# Shaping a minibinder for 3-isopropylmalate dehydratase

A phenylalanine sits near the start of a helix in the small subunit of 3-isopropylmalate dehydratase, with a proline and an isoleucine close by. This subunit is our target, and a 76-residue minibinder lays two helices across the site.

Target sequence: MGKIFRFGDDVNTDEIIPGRYNVTTDPKALAEHCFFEVRPDFSKTVKTGDFIVAGENFGCGSSREHAPIAIKASGVKAVIAKSFARIFYRNCINIGLPIMISDELYDLVQDGEEIEVNLKEGRINILKTGKDIRSQGFPEFILKIIDAGGIVNFLKNHDIGELEDGI

Starting binder: SERERREMWAEIHDVARDVIKLLGDDQSLAALRRRLEFYEIMLEELPDSPENREFRAEFQRKARETRAKIAALEGQ

Every structure and binding outcome here is computed rather than measured. Each variant is built on and compared with the reference, the best design so far. Substitutions are always in the binder, and the partners they touch are in the target.

## 1. Ser1Asn and Trp9Val

Problem: Ser1, at the binder's tip, hydrogen-bonds to Asp103, and Trp9 in helix 1 rests on Pro139. How do Ser1Asn and Trp9Val alter the interaction?

Solution: The predicted interaction is greatly diminished. No reliable pose emerges, so contacts cannot explain the loss.

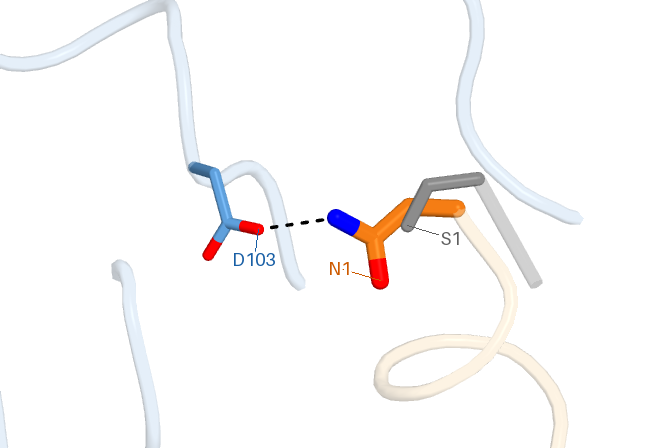
Ser1Asn beside target Asp103, with the old side chain gray, the new one orange and target residues blue. Throughout, dashed lines are the polar contacts of just the one model drawn; some don't hold up in repeat predictions, and the text doesn't count them.

## 2. Glu4Arg and Arg5Ala

Problem: In helix 1, Glu4 hydrogen-bonds to Ser135 and the Asp103 backbone, and Arg5 to Gln136. What impact do Glu4Arg and Arg5Ala have?

Solution: Predicted binding strength decreases. The binder's placement is too uncertain to show why.

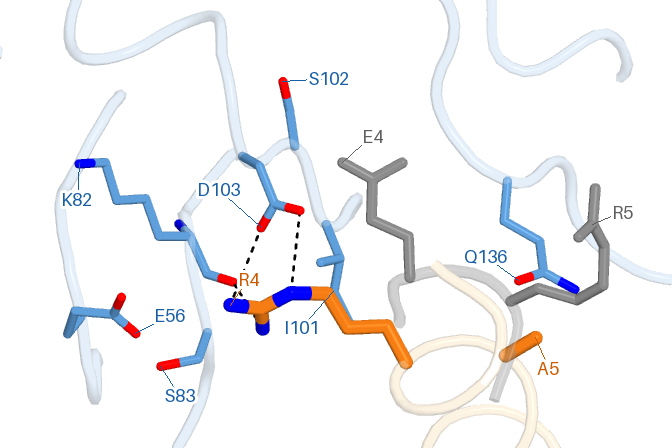
Glu4Arg and Arg5Ala near target Ile101, Asp103 and Gln136.

## 3. Arg3Ala and Glu45Asn

Problem: Arg3 in helix 1 forms a salt bridge with Asp103, while Glu45 in helix 2 hydrogen-bonds to the backbone of Glu140 and Phe141. Do Arg3Ala and Glu45Asn make a stronger binder?

Solution: No, it is predicted to be weaker, so the start remains the reference. Losing polar anchors may hurt, but there is no dependable pose to check.

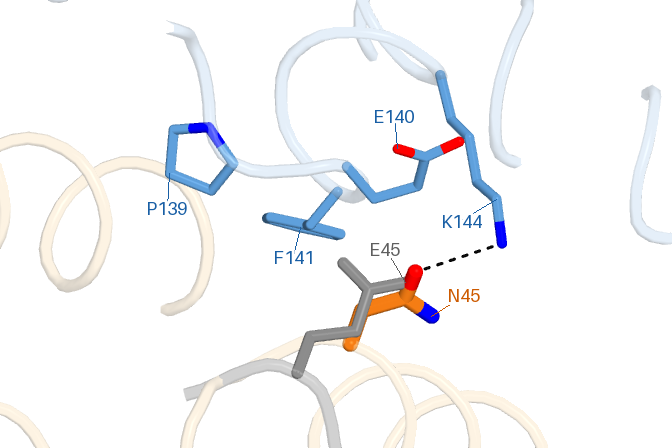
Glu45Asn beside target Glu140 and Phe141.

## 4. Glu37Arg

Problem: Glu37 in helix 2 lies against Ile160. Would binding suffer with Glu37Arg?

Solution: No, modelled binding improves, and this becomes the reference. Arg37 still touches Ile160. Its positive charge plausibly suits the target's nearby Asp159 and Glu162, although no salt bridge appears.

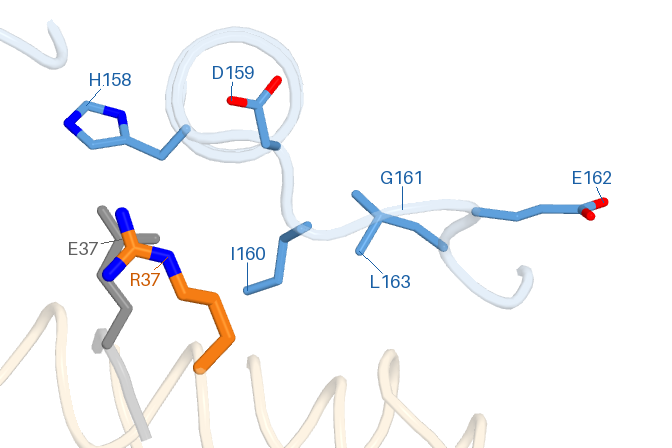
Glu37Arg near target Asp159, Ile160 and Glu162.

## 5. Arg37Met

Problem: Arg37 now leans on Ile160. What happens with Arg37Met?

Solution: Binding is expected to deteriorate, so arginine stays. Met37 keeps the contact, but binder Phe38 and Ile41 lose some packing. Since all three side chains tried here reach Ile160, charge may be what separates them.

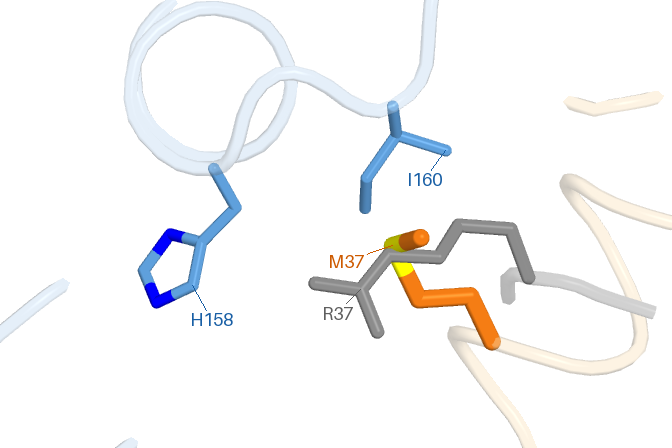
Arg37Met beside target His158 and Ile160.

## 6. Glu11Gly

Problem: Glu11 in helix 1 forms salt bridges with Arg86 and Arg90 and presses against Tyr89. Does Glu11Gly send binding up or down, or leave it flat?

Solution: Predicted binding goes sharply up, giving a new reference. Gly11 only grazes Tyr89, but the binder shifts, bringing its Met8 and Ile12 onto target Phe138. Removing the side chain probably allows hydrophobic packing worth more than the salt bridges.

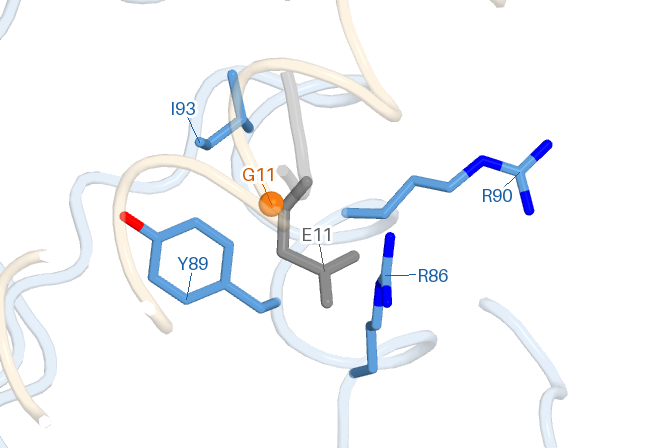
Glu11Gly facing target Arg86, Tyr89 and Arg90.

## 7. Trp9Thr and Gly11Ile

Problem: Trp9 rests on Pro139, and Gly11 hardly reaches Tyr89. How do Trp9Thr and Gly11Ile alter the interaction?

Solution: The computed interaction is diminished. Thr9 only brushes Gln136, Ile11 meets Tyr89, and binder Ile12 loses target Phe138 and Ile142. Bulk at position 11 may prop the helix away, though this variant cannot separate the substitutions.

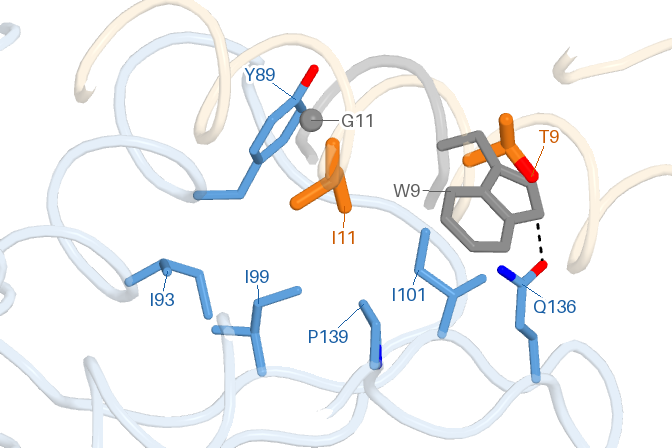
Gly11Ile and Trp9Thr near target Tyr89, Gln136 and Pro139.

## 8. Asp14Asn and Asp18Gln

Problem: Along helix 1, Asp14 pairs with Arg86, while Asp18 pairs with Arg90 and hydrogen-bonds to Asn94. What do Asp14Asn and Asp18Gln do to binding strength?

Solution: Predicted strength decreases steeply. Both amides touch Arg90, but the salt bridges and hydrogen bond vanish. The target's arginines likely need negative partners, though each aspartate's share is unresolved.

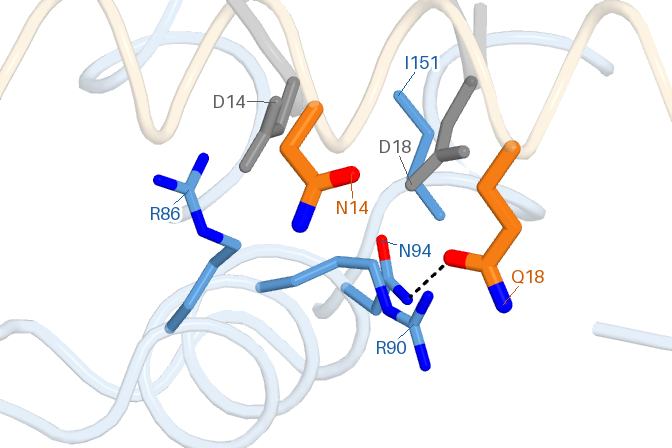
Asp14Asn and Asp18Gln opposite target Arg86, Arg90 and Asn94.

## 9. Glu7Ala and Met42Val

Problem: Glu7 in helix 1 skims Lys82, Ser83 and Ile101, and Met42 in helix 2 sits against Phe141. Do Glu7Ala and Met42Val make a stronger binder?

Solution: Yes, it is predicted to be stronger, and both carry forward. Ala7 brushes Ile101 and Val42 keeps Phe141, while binder Ala16 and Leu22 gain target Phe141 and Val152, respectively. Smaller side chains may allow a snugger fit, but neither earns the credit alone.

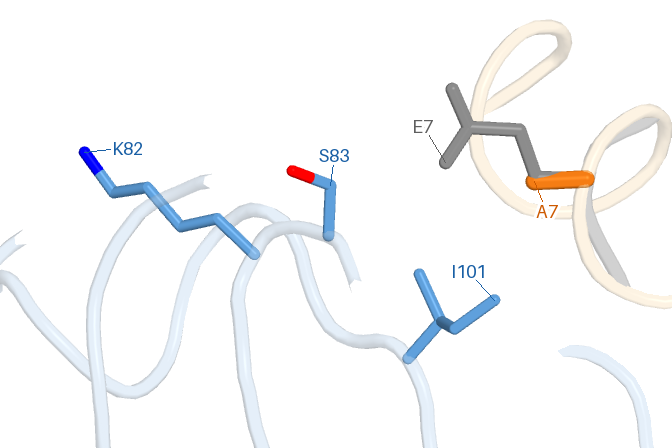
Glu7Ala near target Lys82, Ser83 and Ile101.

## 10. Glu45Lys

Problem: Glu45 hydrogen-bonds to the backbone of Glu140 and Phe141. Would binding suffer with Glu45Lys?

Solution: Yes, modelled binding suffers. Lys45 still touches Phe141 and gains a salt bridge with Asp165, but the backbone bonds disappear. Glutamate probably caps the exposed NH groups at the start of this target helix, which lysine cannot do.

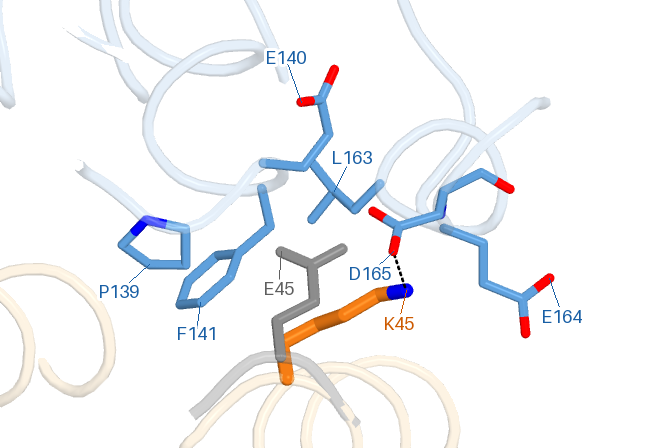
Glu45Lys among target Glu140, Phe141 and Asp165.

## 11. Trp9Gln

Problem: Trp9 lies across Gln136 and Pro139. What happens when the binder carries Trp9Gln?

Solution: Binding is expected to stay about level, and the reference keeps tryptophan. Gln9 scarcely reaches Gln136, so the large ring's packing seems dispensable.

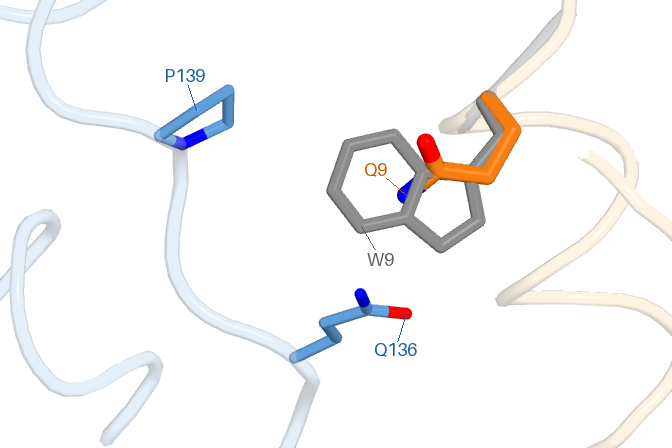
Trp9Gln beside target Gln136 and Pro139.

## 12. Glu4Arg and Glu45Arg

Problem: Glu4 bonds to the Asp103 backbone despite their like charges, and Glu45 holds the backbone of Glu140 and Phe141. With Glu4Arg and Glu45Arg, is binding up, down or flat?

Solution: Down, in the prediction. Arg4 forms salt bridges with target Glu56 and Asp103, but binder Arg3 loses those same partners. Arg45 trades the old backbone bonds for a bond to Glu164. The likely balance is little gain at one end and a lost cap at the other.

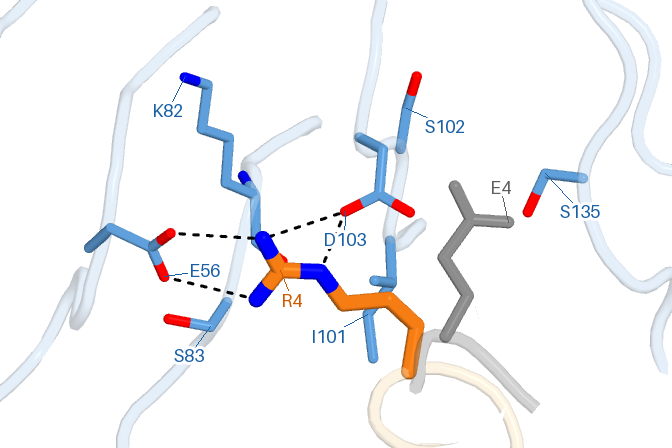
Glu4Arg near target Glu56, Lys82 and Asp103.

## 13. Met8Asn and Val15Thr

Problem: In helix 1, Met8 contacts Gln136 and Phe138, and Val15 nestles against Ile93 and Ile142. How do Met8Asn and Val15Thr alter the interaction?

Solution: The modelled interaction is diminished. Asn8 hydrogen-bonds to the Ile101 backbone but loses Phe138, while Thr15 keeps both isoleucines. Either substitution may pay a price for burying polar atoms against a greasy surface.

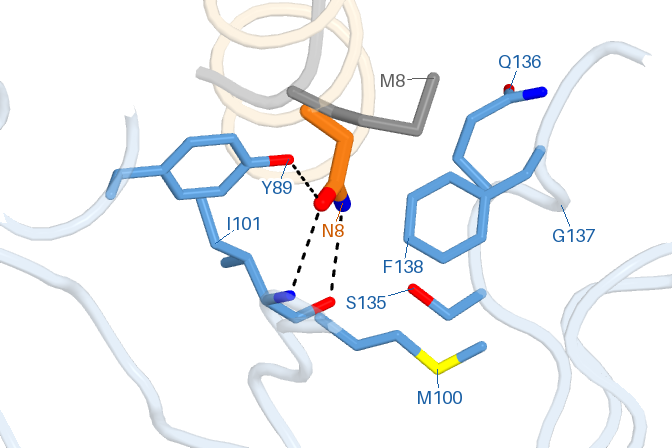
Met8Asn among target Ile101, Gln136 and Phe138.

## 14. Arg34Met and Ile41Phe

Problem: In helix 2, Arg34 lightly touches Leu155 and Ile160, and Ile41 skims Phe141 and Ile160. What impact do Arg34Met and Ile41Phe have?

Solution: Computed binding strength decreases. Met34 grazes Glu164, and Phe41 settles against Phe141, Lys144 and Ile160. The new ring may crowd its neighbors, since binder Phe38 loses its packing against target Phe141 and Glu45 loses its hydrogen bond there.

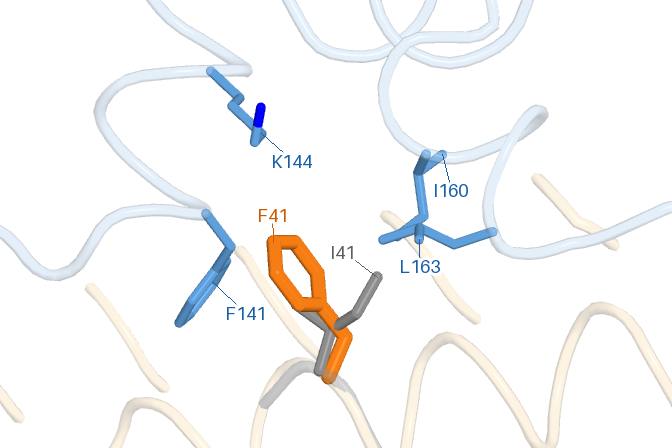
Ile41Phe beside target Phe141, Lys144 and Ile160.

## 15. Arg5Lys

Problem: Arg5 now makes only glancing contact with Gln136. Is the Arg5Lys variant a stronger binder than the reference?

Solution: No, it is predicted to be roughly equivalent, so arginine stays. Lys5 offers the same charge and faint contact, which probably explains the tie.

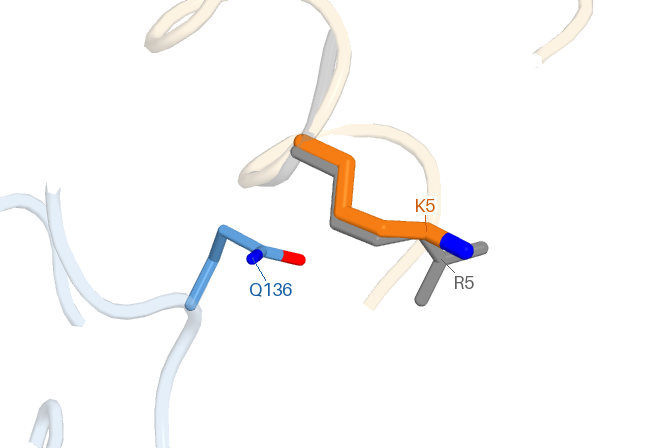
Arg5Lys beside target Gln136.

## What this target wants

The best design is variant 9, carrying Glu7Ala, Glu11Gly, Glu37Arg and Met42Val. Its interface is confidently modelled, and its predicted binding is far better than the start's.

Final binder: SERERRAMWAGIHDVARDVIKLLGDDQSLAALRRRLRFYEIVLEELPDSPENREFRAEFQRKARETRAKIAALEGQ

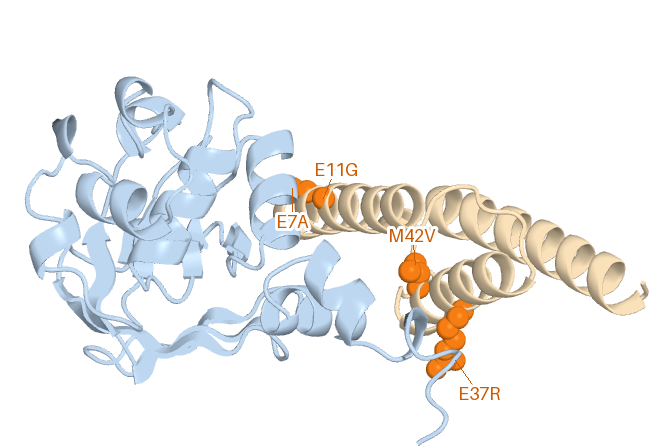
The final complex, with the target pale blue, the binder pale orange and side chains that differ from the start as orange spheres.

On binder helix 1, the predictions favor a hydrophobic face: Met8, Ile12 and Val15 cover the patch formed by target Ile93, Phe138, Phe141 and Ile142. They also favor glycine at position 11, apparently to let that face settle, and acids at 14 and 18 opposite target Arg86 and Arg90. Binder Arg3 pairs with target Glu56 and Asp103, while positions 5 and 9 tolerate lysine and glutamine, respectively.

On helix 2, they favor arginine at 37 near the target's acidic stretch, and glutamate at 45 to accept hydrogen bonds from the target backbone. Compact Val42 does well in combination with Ala7.

The predictions argue against neutralizing the aspartate pair, making positions 8 and 15 both polar, or placing a positive charge at 45. Bulk at 11 or 41 also looks risky, because a side chain that gains contacts of its own can cost its neighbors theirs.